Side-chain swaps in an antibody Fv against a DUF4265 protein

The target is a DUF4265 domain-containing protein from Comamonadaceae: MTTFVRLSELLDAFEWVSAVGPFENNAYVSRETGKIWLVSDLDDSGDEPPADVDDDSLYLAVPSKNELDLGRSLALEFTEEHVPARSVEVRGFFGRPGAYGKFKSLLDAIGMLDTWHAYESNGIEQALRAWADQNGIQFTAEPP

The starting antibody Fv is: VH: QVQLQQSGPDVVRPGVSVKISCKGSGYTDEHRFLHWVKQSHAKSLEWIGVIVMGAGFAKYNQKFKGKAAITVDKSSSTAYLELARLTSEDSAIYYCASFPRLTGDSYWGQGTSVTVSS VL: DIVLTQSPATLSVTPGDSVSLSCRASQTLDDQFHWYQQKSHESPRLLIKYISILHSGIPSRFSGSGSGTDFTLSINSVETEDFGMYFCQQAESYPLTFGAGTKLELK

Folding the sequences together gives this model.
Amino acid sequence: MTTFVRLSELLDAFEWVSAVGPFENNAYVSRETGKIWLVSDLDDSGDEPPADVDDDSLYLAVPSKNELDLGRSLALEFTEEHVPARSVEVRGFFGRPGAYGKFKSLLDAIGMLDTWHAYESNGIEQALRAWADQNGIQFTAEPP
Amino acid sequence: QVQLQQSGPDVVRPGVSVKISCKGSGYTDEHRFLHWVKQSHAKSLEWIGVIVMGAGFAKYNQKFKGKAAITVDKSSSTAYLELARLTSEDSAIYYCASFPRLTGDSYWGQGTSVTVSS
Amino acid sequence: DIVLTQSPATLSVTPGDSVSLSCRASQTLDDQFHWYQQKSHESPRLLIKYISILHSGIPSRFSGSGSGTDFTLSINSVETEDFGMYFCQQAESYPLTFGAGTKLELK
């Protein structure tokens, strides 16, 4: 069975599930309809999701940034590819609070921050397209 | 280029509701998460909540549950903040805004003044 | 909720002075910390994102620093157009929160 989804809506769901916070954010794609449900741990937000939203025979859980290795691993890959002379320094940031702040500050100081943002954006889209293919998702065209 | 245009000021009586609009134009990526912020006169900014524009899902600051309702009309890229059972404590300027997250930037609407007058 | 405590509440300065504004978070933050400026009768605007990165179009006399729980906005050689309110914001966890603001005003 093929599920049809808009890429823009999947990207919104990905950003939702990847948000840092005290509560877990989750998102689910209906295998039948392609509708995306955004949920969080109970803090009384929004509409109630379907009662069976955690049934993985009916819904696909949208992966987070960490589940797709788009955090530390992507930052290290970028550094190896674009600024290899700083790889040891960048590895030293991770494993402590403030790692991404130090990473972005370093890139900004050497004029590479915009390049990183483009790299990250492309990496996210590529990873989500690969995940979608593995799960029988095809993307619909956006209407004009 | 990116603009968030809000509806004009409202003067209302206590106990009624008000609905503020925020219409986006320009870049679509920066509008994916649209926030509402309250600024009381001479006071700090308070985050009301966020709506995911593509999905229409809203998350609220617990402080504003039961007071605020955030919705979207996807076809017009317009978000709404409805405030219920208004009291004088609801008199404030209300902003829609986007904030930096992942790769996003920040844009703010011009603000909508709500005055609750007895 | 993460509480942001700004100090001082008011800074009275003469143009040309250099100043520092403080923001302290009740919990450790990584990079989701931003500074906004609000001039009289205007909406807030982003000054500095991710602690220390100057937003496009913001003059280089503004800078941000800090880590963990202690953050600073610095303005070297204040100009007359800099008077107004300055707010810090954390977007590390929900609910998003702002500091109470520091008013920068003419002495």

The site has an acidic stretch, including target D12 and E15, beside a hydrophobic patch at W16 and L38. It also takes in the target's P97 to K104 segment and a helix carrying H117, E120, S121 and I124. Numbering runs sequentially along each chain and follows no antibody scheme.

Every structure here, and every gain, loss or tie, is computed rather than measured. Each candidate is compared with the parent sequence, the best design so far.

The first candidate swaps L to R at heavy-chain position 102 and A to D at light-chain position 91. The pair is predicted to benefit binding. The leucine only rests against target E15, whereas the arginine forms a salt bridge with it, lies along E120 and I124, and hydrogen bonds to S121. Position 91 makes no lasting contact either way, so a long, positive side chain among acids is the likelier cause, though it is not tested alone. Both swaps enter the parent sequence.

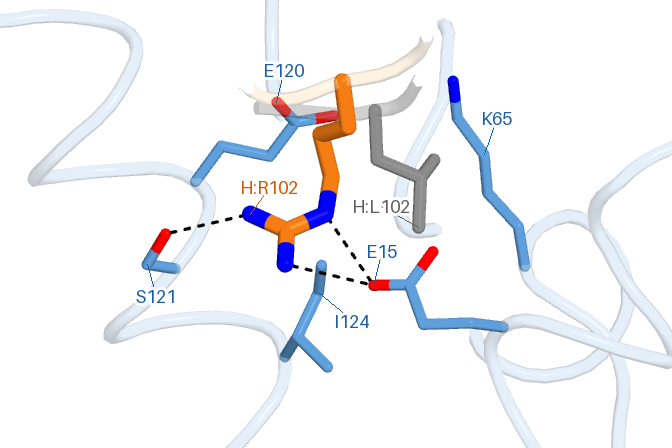
Heavy-chain L to R at position 102, with the old side chain gray, the new one orange, and target E15, E120, S121 and I124 blue. Here and below, any dashes link polar atoms that lie close in one sampled model; the discussion ignores those that don't recur across predictions.

When T to Y at heavy-chain position 103 and D to M at light-chain position 31 are introduced, predicted binding declines sharply. In the parent, T103 grazes target H117, while D31 touches target Y100 and pairs with K104. The candidate cannot be placed reliably, so the lost charge pair and crowding by tyrosine are only possible explanations.

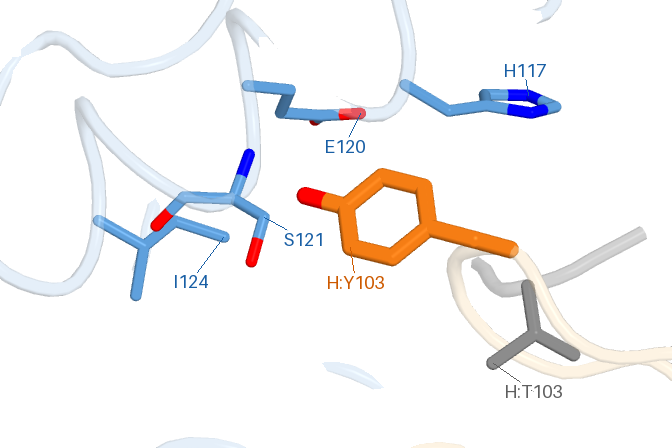
Heavy-chain T to Y at position 103, near target H117, E120, S121 and I124.

Swapping F to W at position 33 and R to Y at position 102, both heavy-chain, is expected to make binding much weaker. Tryptophan keeps phenylalanine's contacts with target E15 and W16 and adds a hydrogen bond to E15, but loses A19. Tyrosine merely touches target E15, giving up the salt bridge and the reach to E120, S121 and I124. The ring seems a poor substitute for arginine.

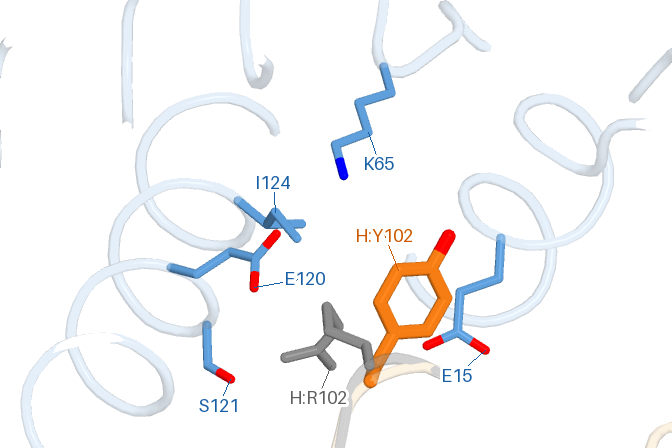
Heavy-chain R to Y at position 102, with target E15, E120, S121 and I124.

My read on heavy-chain A to S at position 55 with R to S at position 101 is a loss in predicted affinity. Position 55 stays at the fringe of target L38. R101 hydrogen bonds to the backbone of target A19, and serine, presumably too short, holds no steady contact. The parent sequence stands.

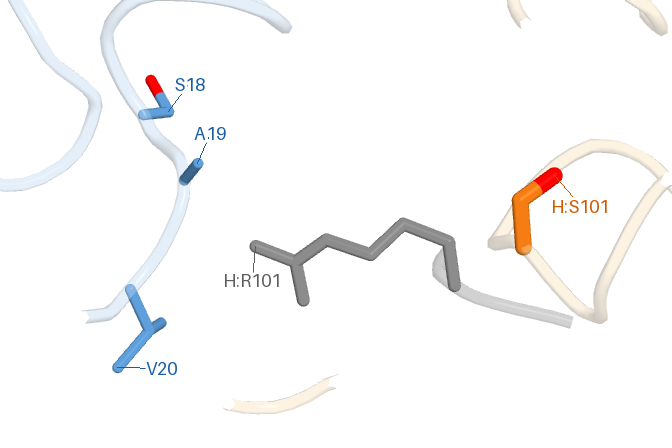
Heavy-chain R to S at position 101, beside target S18, A19 and V20.

In silico, heavy-chain R to A at position 32 with G to I at position 54 should lower affinity greatly. R32 bonds to the backbone of target S8, lies against L11 and E15, and forms a salt bridge with D12, which heavy-chain G54 only brushes. No trustworthy complex emerges for the candidate. Alanine cannot supply those polar interactions, though isoleucine's bulk may also matter.

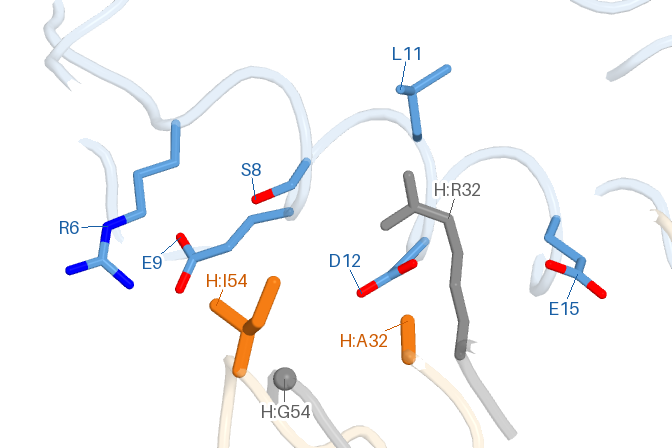
Heavy-chain R to A at position 32 and G to I at position 54, with target S8, L11, D12 and E15.

With R to I at heavy-chain position 102 and L to M at light-chain position 29, computed affinity decreases steeply. Isoleucine only skims target E15 and H117, losing arginine's salt bridge and hydrogen bond. Methionine loses just a faint contact with target G98. The result again suggests that position 102 benefits from charge and reach.

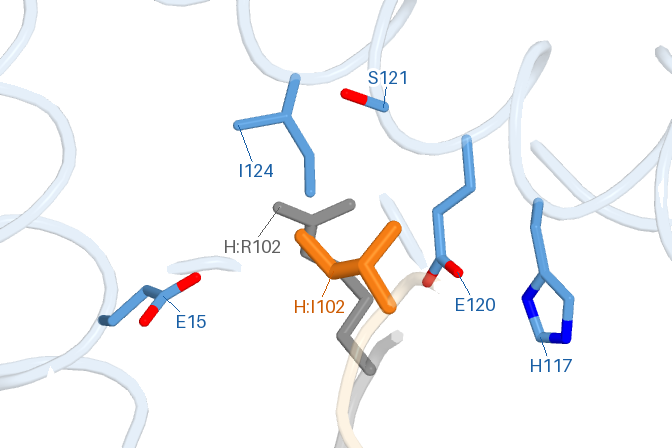
Heavy-chain R to I at position 102, among target E15, H117, E120, S121 and I124.

Applied to the light chain, S to D at position 52 and Y to S at position 94 are predicted to be highly detrimental. In the parent, S52 lightly touches target S105 and Y94 rests on target V20. The candidate's binding geometry is uncertain, but removing a ring from a hydrophobic contact is a plausible cost.

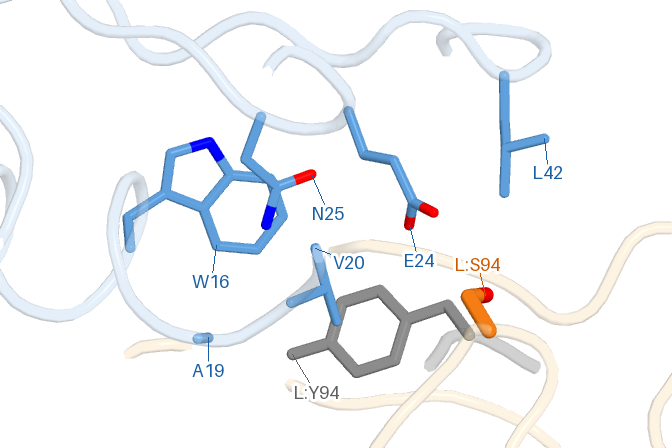
Light-chain Y to S at position 94, overlaid on the parent's pose near target W16, A19 and V20.

When D to E is introduced at both light-chain positions 30 and 31, modelled binding declines. D30 hydrogen bonds to the target backbone at A99, Y100 and G101, the start of a helix, where short acidic side chains often fit well. E30 shifts the bonding toward target G98 and no longer nestles against G98 and Y100. E31 keeps the salt bridge to target K104. Since the charges are unchanged, length appears to matter.

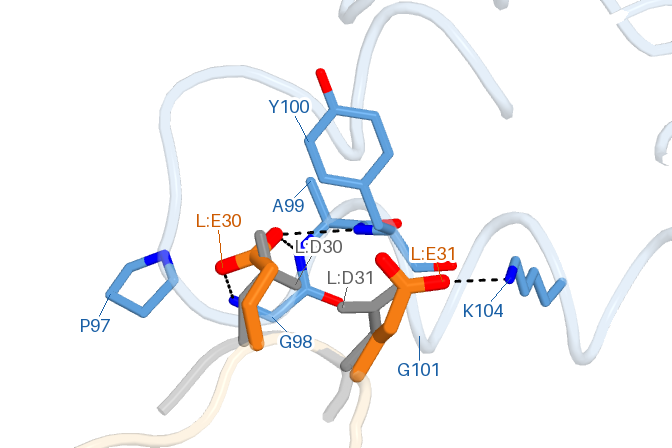
Light-chain D to E at positions 30 and 31, facing target P97 through G101 and K104.

Heavy-chain T to S at position 28 with G to R at position 54 is expected to make the antibody a more potent binder. Position 28 has no steady contact before or after. Where glycine hardly reaches target D12, arginine forms a salt bridge with it and also lies against S8. Another positive charge on the acidic stretch probably explains the gain. Both swaps are carried forward.

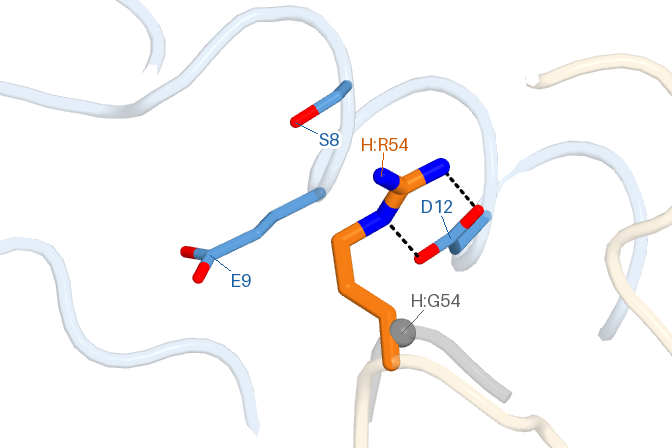
Heavy-chain G to R at position 54, with target S8, E9 and D12.

For heavy-chain F to K at position 57 with R to L at position 102, the prediction is no real difference. Lysine keeps phenylalanine's contacts with target W16 and L38, drops V39, and adds a salt bridge to D43 and a hydrogen bond to the S45 backbone. Leucine gives up arginine's salt bridges, here to target E15 and E120. A gain may be cancelling a loss, and the parent sequence is unchanged.

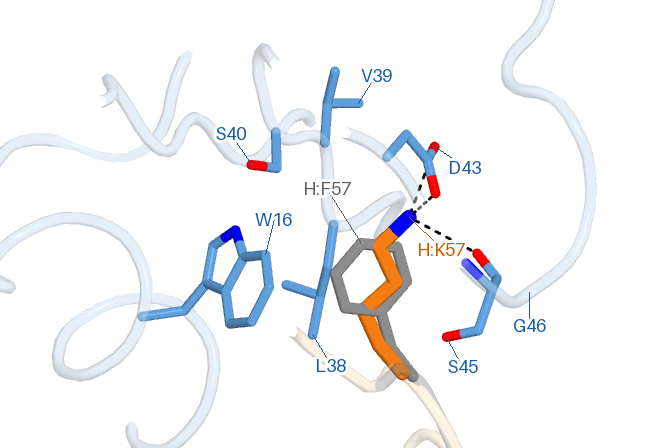
Heavy-chain F to K at position 57, with target W16, L38, V39, D43 and S45.

In silico, R to F at heavy-chain position 101 with I to R at light-chain position 53 should cut affinity severely. R101 bonds to the target backbone at S18 and A19, and I53 sits against target K104, D108 and L113. The candidate has no dependable bound structure. Phenylalanine's ring cannot make those bonds, and arginine may be unwelcome beside target K104.

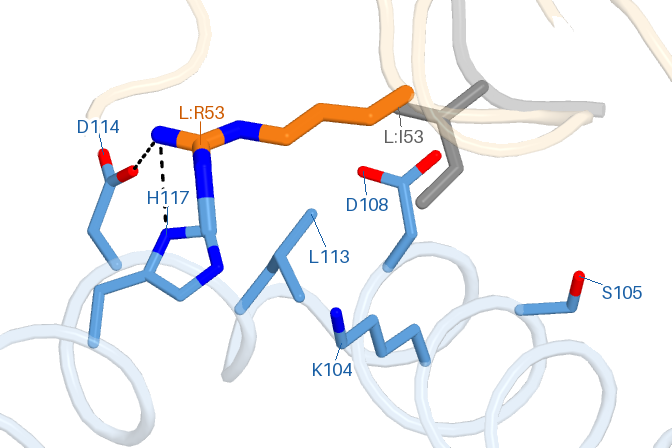
Light-chain I to R at position 53, near target K104, S105, D108 and L113.

Given heavy-chain R to M at position 32 and F to L at position 57, affinity is predicted to fall a long way. Methionine keeps none of arginine's hold on target S8, L11, D12 and E15, while leucine still meets W16 and L38 but loses V39. Heavy-chain R101 also lets go of target A19. Length without charge seems insufficient at position 32.

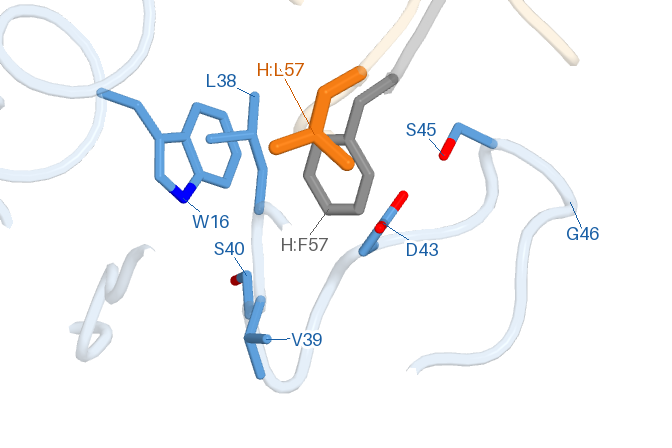
Heavy-chain F to L at position 57, beside target W16, L38 and V39.

Applied together, F to K at heavy-chain position 57 and D to G at light-chain position 91 are predicted to help binding. Like the ring before it, lysine lies against target W16 and L38, and it adds a hydrogen bond to the L38 backbone. Position 91 still has no steady contact, although an indirect effect is possible. Heavy-chain R102 loses its salt bridge to target E15 but gains a bond to the H117 backbone. This fits the idea that lysine offsets the loss of R102 in the earlier tie, without proving it. Both swaps join the parent sequence.

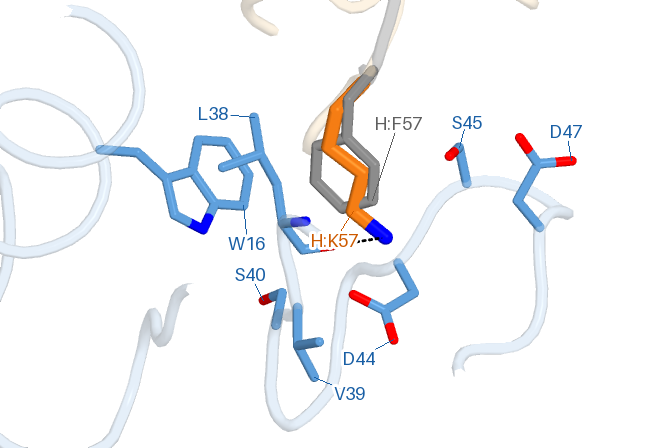
Heavy-chain F to K at position 57, with target W16, L38, V39 and S40.

When R to Y at heavy-chain position 32 and D to Q at light-chain position 31 are introduced, computed binding weakens. Tyrosine scarcely reaches target D12, where arginine pairs with both D12 and E15. Glutamine stays on target Y100 but trades the K104 salt bridge for a hydrogen bond. Each swap removes charge pairing, so either could be responsible.

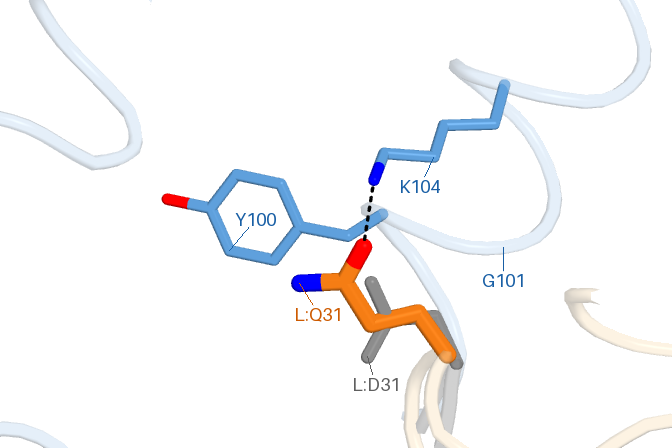
Light-chain D to Q at position 31, with target Y100, G101 and K104.

Heavy-chain F to R at position 33 with A to Y at position 58 is expected to leave the binder far less potent. F33 rests on target E15 and W16, while A58 is marginally in touch with target D43 and S45. The new arrangement is unresolved, but lost aromatic packing or added bulk could be at fault. A nearby acid does not guarantee that arginine helps.

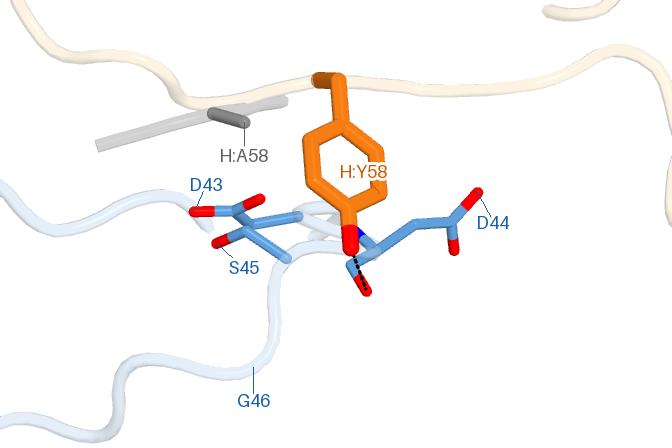
Heavy-chain A to Y at position 58, by target D43 through G46.

My read on F to H at heavy-chain position 33 with K to D at light-chain position 49 is a large predicted loss. Histidine puts a more polar ring where F33 meets target W16. K49, a framework residue, only grazes target L113 and H117, so its contacts say little about reversing its charge. With no reliable placement of the candidate, the cause stays open.

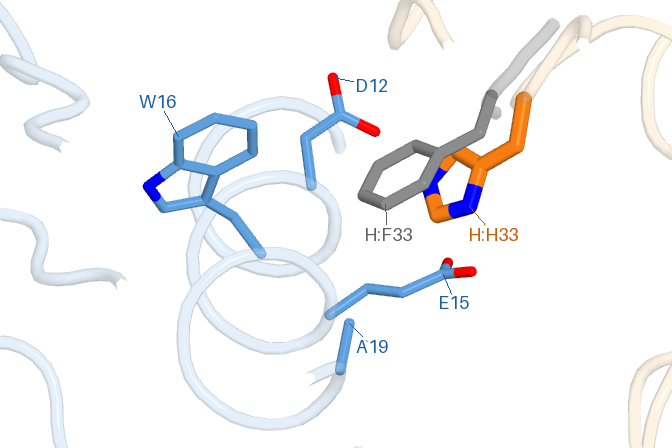
Heavy-chain F to H at position 33, overlaid on the parent's pose with target D12, E15, W16 and A19.

The best design carries heavy-chain S28, R54, K57 and R102 with light-chain G91. Its interface is modelled confidently, and it is predicted to bind far better than the starting Fv: VH: QVQLQQSGPDVVRPGVSVKISCKGSGYSDEHRFLHWVKQSHAKSLEWIGVIVMRAGKAKYNQKFKGKAAITVDKSSSTAYLELARLTSEDSAIYYCASFPRRTGDSYWGQGTSVTVSS VL: DIVLTQSPATLSVTPGDSVSLSCRASQTLDDQFHWYQQKSHESPRLLIKYISILHSGIPSRFSGSGSGTDFTLSINSVETEDFGMYFCQQGESYPLTFGAGTKLELK

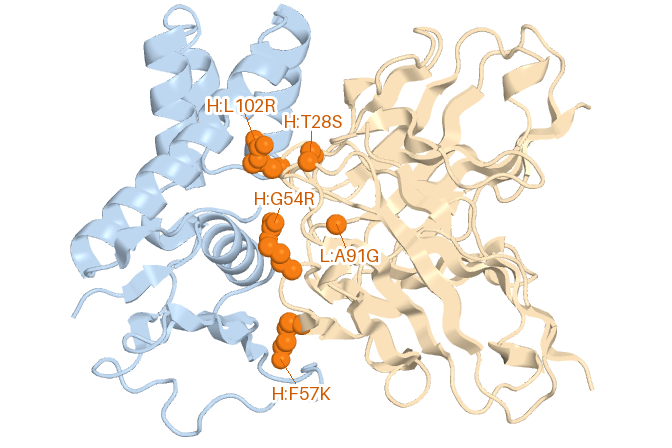
The final complex, with the target pale blue, the binder pale orange and side chains that differ from the start as orange spheres.

For this target, the predictions favor long, positive heavy-chain residues facing its acids: R32 at target D12 and E15, R54 at D12, and R102 at E120. They also favor heavy-chain F33 against target W16, heavy-chain R101 reaching target A19, and heavy-chain K57, which combines packing with a hydrogen bond at target L38.

On the light chain, they favor short acids, with D30 at the target helix beginning at A99 and D31 paired with target K104. Light-chain I53 and Y94 supply packing at target L113 and V20, respectively. The candidates that fare poorly tend to remove charge pairs, lengthen those aspartates, or make packing residues small or polar, with lysine at heavy-chain position 57 a notable exception. Because every swap comes with a partner, each single-position preference remains an inference.